Engineer: What surface does this nanobody cover on its target, the UPF0102 protein D0T08_13225 from Emticicia?

Target: MAQHNETGNKAEEIAADFLIKKGYTILTRNYVFGKGEIDIIAKKDNWLIFVEVRARTEVIYGFPEQTISKAKASLIMKTAENYVYQKDWRGKIRFDIIAIIVGKNFEIRHFEDVFF

Starting binder: EVQLVESGGGLVQPGGSLRLSCAASGRISSDSVMAWFRQAPGQEREFVAGILLKYGLTLYADSVRGRFTNSRDNSKNTLYLQMNSLRAEDTAVYYCAAARWDGTTISDLKRSVDYWGQGTLVTVSS

Structure prediction before any mutation:
């Protein structure tokens, strides 16, 4: 867990730059509430986007990168709810995944509106 | 132009270690991916390890993860591959490679390589 912090931080930096190029504004990174953590919180138009960032060396087809465990999804949603109340956000919200895959291919995949 | 020169190959016993070096002549764009590939006799070149230069992100093929460490010395314009716990199946010619990327997708990194080194032979044999 601790040995993955540096890789996760670099992947988050790549994902943040990717979002900025797509017209998003980065509001905060590594937002923590209780046991939950959200890698990137961004805004575009009237959308507040909560982003989970992943990095790996290959695509796993039986377990797509747009899937988050039920337990982790619950923590992310609770953490996002805290942020929404703290900032008095009245617009739309969305949960996204950005996957960075480096191996035979190099890919940045942006999965919009995951969980539901 | 950019030239990549590998060194550090040799004969080593199973369980041993080697450190490969890739010296780059000229300037490689910070938007590049630098990588190690390897080719065993009768096989295609396969990805081993990569580094996204702008971010310093290193990722590995599953077959070498935990045994190999990819790193870079920016002051020397040199890419390193520390290979530990070597196995007979690691025997191959190892190639240094550089590819440009636009921050999105490279659908086939091997085919997108702009510069290849000459290769350095690693033999793992008892």

Analyst: Mainly a helix and a neighbouring strand. CDR2 meets the target's helix at K10, E13, I14 and D17, while CDR3 runs along the strand around its F106. Numbering is sequential along each chain. All structures and binding changes here are computed predictions, not observations.

Engineer: What happens with G56K in CDR2 plus W101N and V113I in CDR3?

Analyst: A large predicted loss, with no reliable pose. In the parent, our best design so far, G56 makes a backbone hydrogen bond to target K10, W101 rests on target F106, and V113 has no stable contact. Removing the big ring may hurt, but the swaps can't be separated.

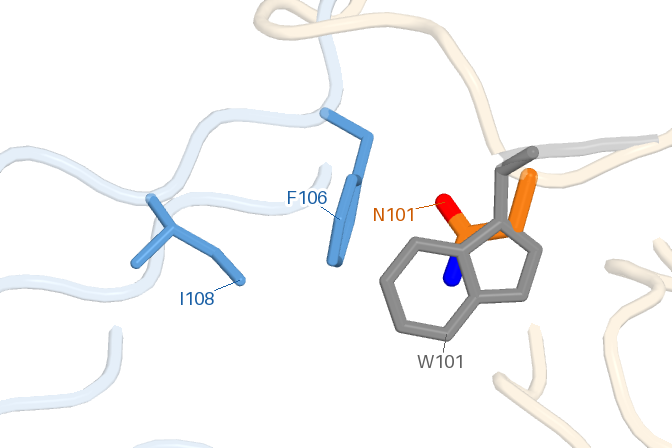
W101N near target F106 and I108, on the parent's pose, with the old side chain gray, the new orange and target residues blue. Throughout, dashed lines are the polar contacts of just the one model drawn; a bond that most other predictions lack is treated as absent in the text.

Engineer: And Y55P in CDR2 with S107T in CDR3?

Analyst: The predicted loss is large, and the placement uncertain. Y55 lies against target E13 and I14 and hydrogen-bonds to D17, whereas S107 only grazes target N105. Proline lacks tyrosine's reach and hydroxyl, making it the likelier culprit.

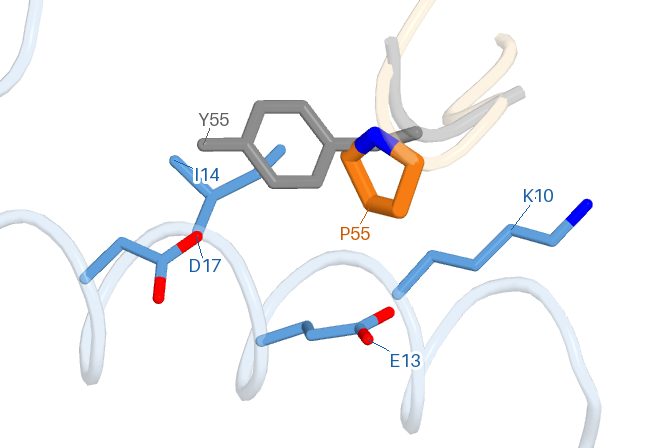
Y55P beside target K10, E13, I14 and D17.

Engineer: What about W101N with G103F, both in CDR3?

Analyst: Essentially no predicted change. The binder shifts: F103 takes over the contact with target F106, and N101 makes a backbone hydrogen bond to target K21. Binder D31 and K54 gain salt bridges to target K21 and D17, but F47 and L57 give up contacts, perhaps cancelling the benefit. The parent stays.

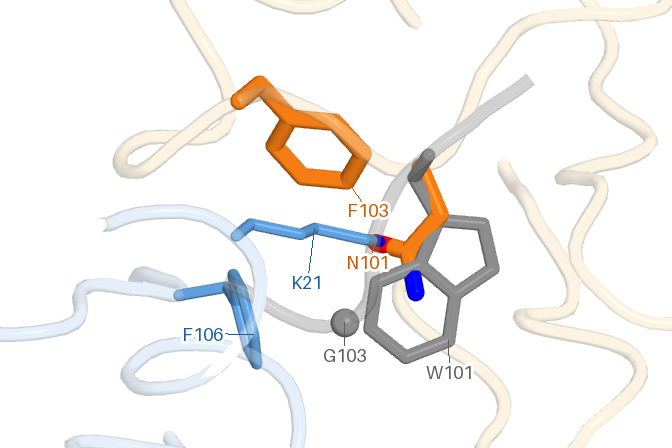
W101N and G103F with target K21 and F106, the old binder overlaid on the new pose.

Engineer: Suppose G56K and W101N come with D108E in CDR3.

Analyst: That brings a large predicted loss and no dependable pose. D108 only brushes target K104 and N105. As in the first mutant, W101's ring leaves target F106 with no new aromatic to replace it, a plausible shared cause.

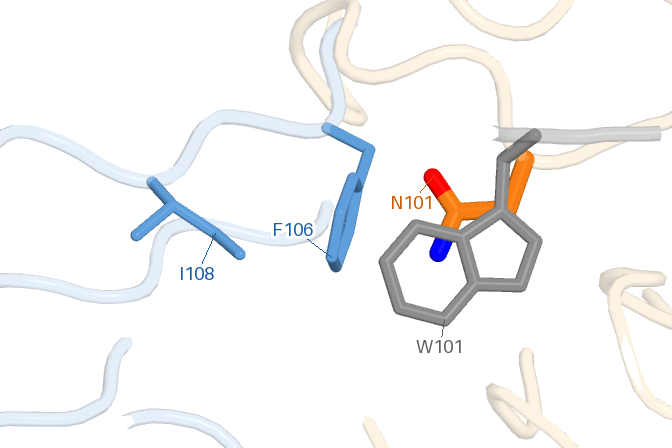
W101N near target F106 and I108, placed on the parent's pose.

Engineer: How do L52F in CDR2 and I106V in CDR3 fare?

Analyst: They give a predicted loss, without a trustworthy pose. L52 and I106 both touch target F106, and I106 pairs with it backbone to backbone. Phenylalanine may crowd that spot, or valine may underfill it.

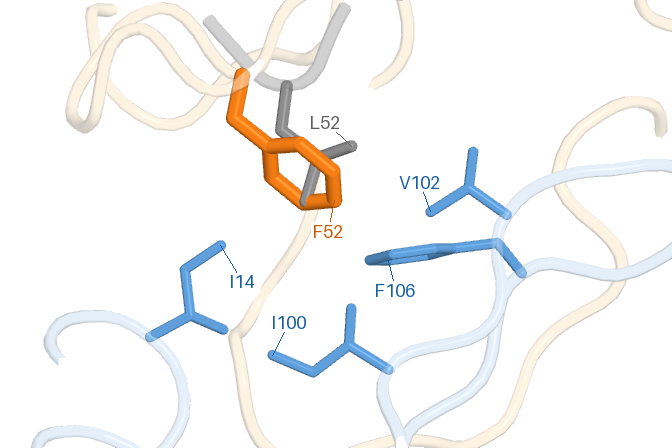
L52F among target I14, I100, V102 and F106.

Engineer: Take Y55L and L59I, in CDR2.

Analyst: A large loss is predicted, and the binder finds no clear position. Leucine cannot reproduce Y55's hydrogen bond to target D17. Isoleucine's earlier branching could also disturb L59's fit against target T57 and V102.

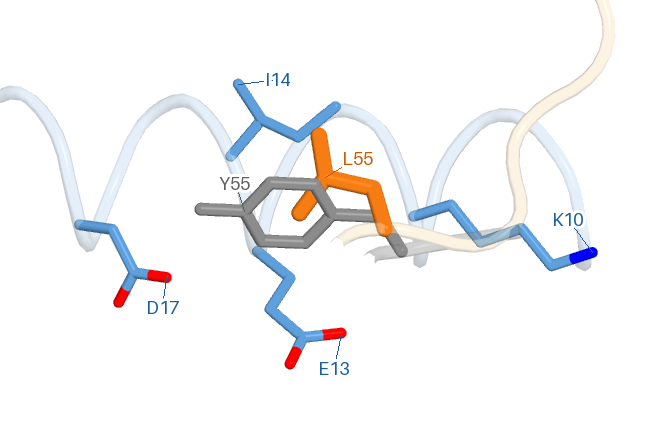
Y55L near target K10, E13, I14 and D17, on the parent's pose.

Engineer: And G56K, W101N and G103F together?

Analyst: A predicted gain, so this becomes the parent. The pose shifts, with F103 on target F106, N101 bonded to target K21, and both salt bridges from binder D31 and K54. Y55 also settles against target D17, while F47 and L57 shed contacts.

Only G56K separates this from the neutral W101N and G103F mutant, so lysine helps in this setting. It keeps glycine's backbone bond to target K10, which doesn't explain the benefit.

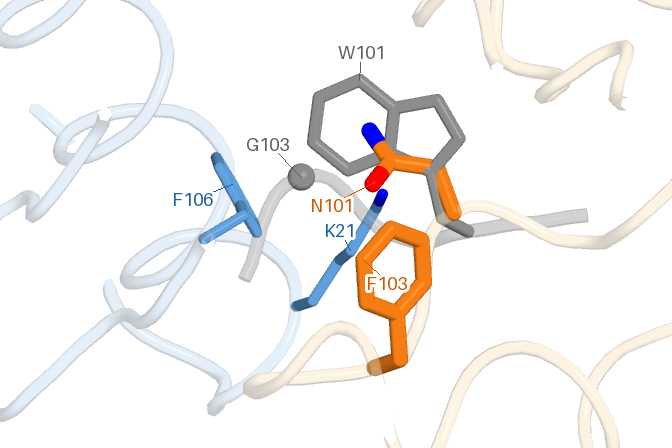
W101N and G103F beside target K21 and F106, with the old binder laid onto the new pose.

Engineer: What do Y55R and, in CDR3, T105R do?

Analyst: They cause a large predicted loss and leave the pose unresolved. Y55 sits by target E13 and D17, and T105 against target E107, so arginines look complementary. Yet opposite charge evidently isn't enough; tyrosine's flat ring over target I14 may matter more.

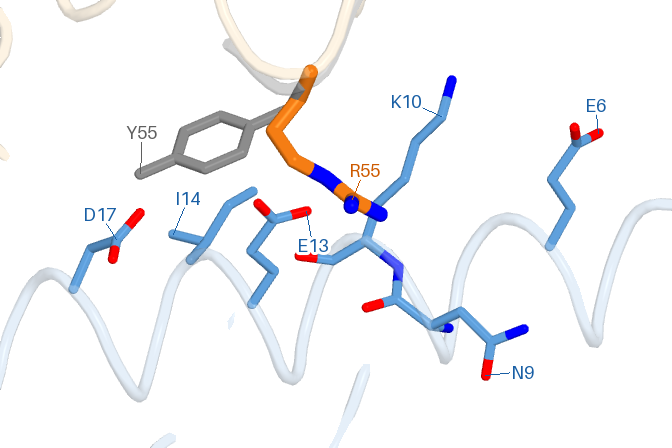
Y55R on the parent's pose, near target residues including E13, I14 and D17.

Engineer: How about D31R in CDR1, with N101T and T104S in CDR3?

Analyst: This mutant shows a large predicted loss, with no credible pose. D31 lies near the like-charged target D17, but also bridges to K21, which arginine would repel. Serine drops a methyl group where T104 meets target F18, and N101's bond to K21 may suffer too.

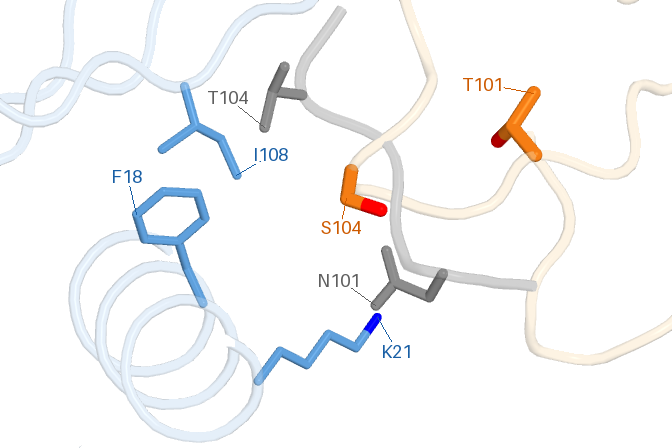
T104S and N101T near target F18, K21 and I108.

Engineer: And D31E, N101S and F103Y?

Analyst: Again a large predicted loss, with no reliable placement. These conservative swaps alter both partners of target K21 and add a hydroxyl to the ring on target F106. The fit may be exacting, though no single swap can be blamed.

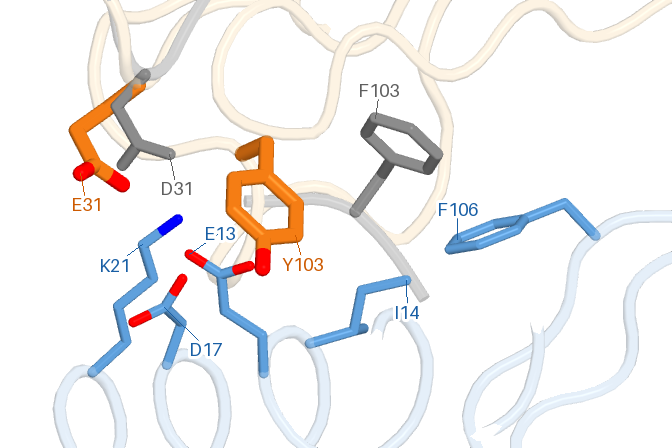
F103Y and D31E on the parent's pose, with target residues including D17, K21 and F106.

Engineer: What comes of T105N and D114E in CDR3?

Analyst: A predicted gain, and both carry forward. Binder N105 leans on target E107 as threonine did, and position 114 has no lasting contact either way. The contacts don't account for this result.

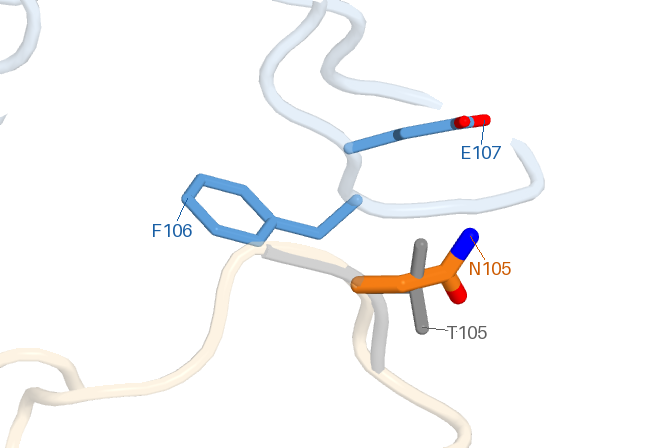
T105N next to target F106 and E107.

Engineer: Consider Y55N with L59W.

Analyst: The prediction is a large loss, with the pose undetermined. Asparagine is probably too short to span target E13, I14 and D17, and tryptophan may be too bulky where L59 now touches target F106. Every replacement of Y55 so far has accompanied a large predicted loss, though always with another swap.

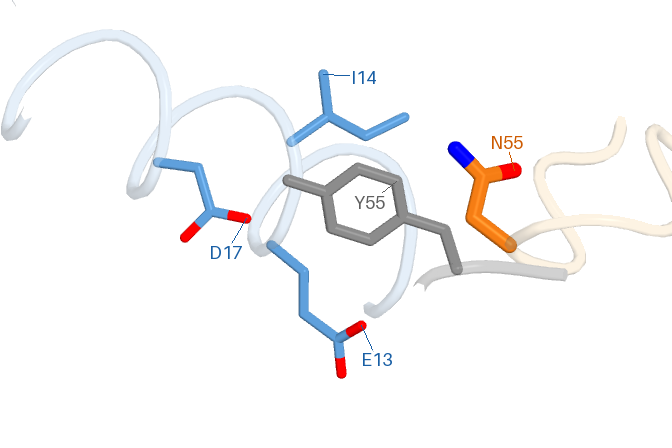
Y55N facing target E13, I14 and D17.

Engineer: Where do L52M and I106L lead?

Analyst: To a predicted gain and a new parent. M52 maintains the contact with target F106. Binder L106 keeps the backbone pairing and also packs against that residue, which I106 no longer did in the parent. These similarly sized hydrophobic side chains may fit the ring better, but the credit is shared.

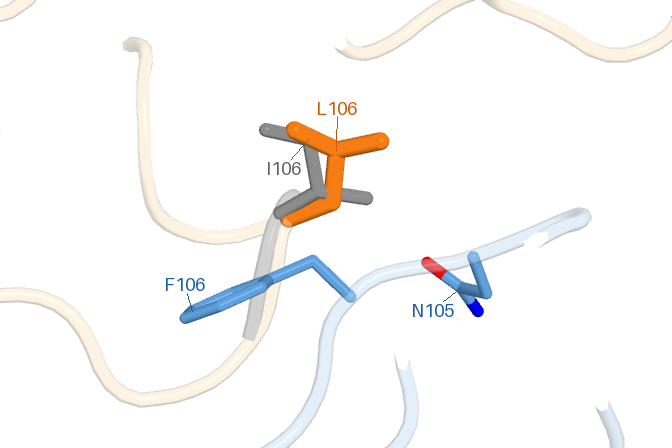
I106L alongside target N105 and F106.

Engineer: What about V33I in CDR1 and S107E in CDR3?

Analyst: Predicted binding is about level, so neither is kept. Neither position holds a steady target contact before or after. Binder L106 picks up a contact with target N105, to no evident benefit.

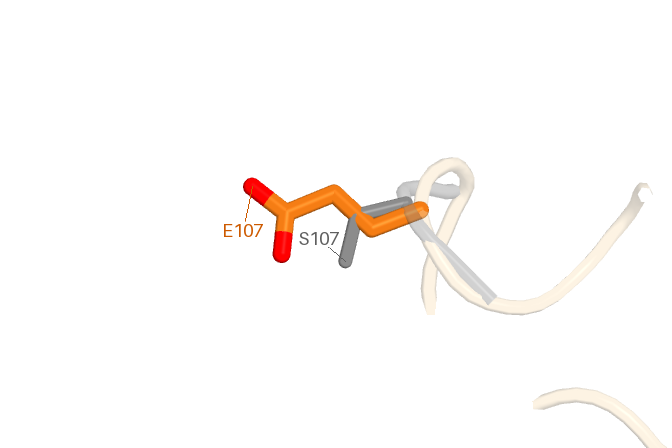
S107E, with no target residue close enough to draw.

Engineer: And M52L with N105T?

Analyst: Those reversions produce a predicted loss. L52 still touches target F106, and T105 rests on target E107, which binder N105 only skims in the parent. However, binder L106 loses its packing on target F106, suggesting that contact depends on the surrounding residues.

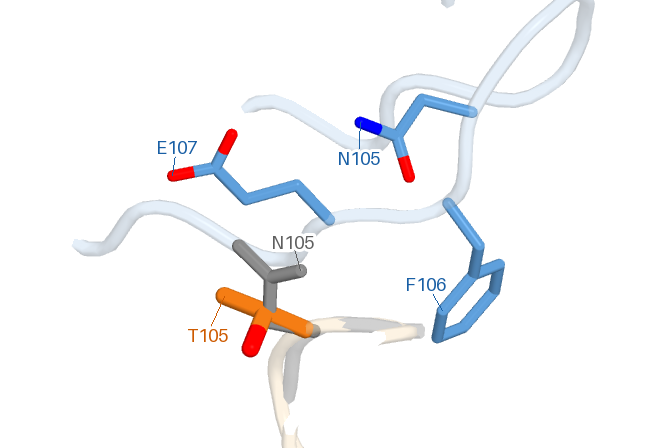
N105T near target N105, F106 and E107.

Engineer: How do T104W and N105Y compare with the parent?

Analyst: They come out as a predicted loss. W104 retains the contact with target F18 and the backbone pairing with I108, but trades packing on I108 for K21. Y105 lies against target E107. Threonine may fit between F18 and I108 better, although tyrosine could also be responsible.

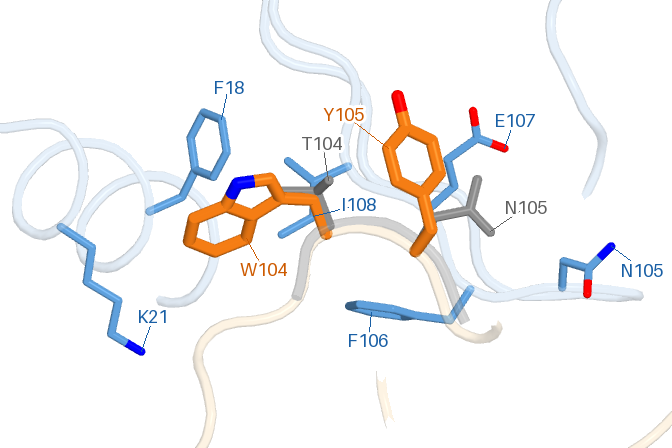
T104W and N105Y with target residues including F18, K21, E107 and I108.

Engineer: Which design is best overall?

Analyst: The one carrying L52M, G56K, W101N, G103F, T105N, I106L and D114E. It shows a large predicted gain over the start, with moderate confidence in the modelled interface.

Final binder: EVQLVESGGGLVQPGGSLRLSCAASGRISSDSVMAWFRQAPGQEREFVAGIMLKYKLTLYADSVRGRFTNSRDNSKNTLYLQMNSLRAEDTAVYYCAAARNDFTNLSDLKRSVEYWGQGTLVTVSS

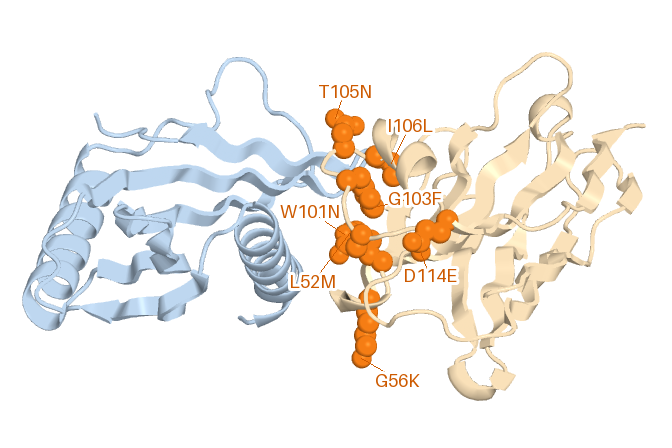
The final complex, target pale blue and binder pale orange, with changed side chains as orange spheres.

Engineer: So what does this target want?

Analyst: The predictions favor a hydrophobic cluster around target F106, supplied by binder M52, L59, F103 and L106. Binder T104 and L106 pair their backbones with the target strand, with compact T104 also touching target F18 and I108.

Along the helix, they favor tyrosine at binder position 55, K54 opposite target D17, lysine at 56 by target K10, and N101 near target K21.

They argue against removing W101's ring without supplying another, replacing Y55, disturbing the partners of target K21, or adding bulky aromatics at binder positions 52, 59, 104 and 105. Those cautions come from combined swaps, so each remains an inference.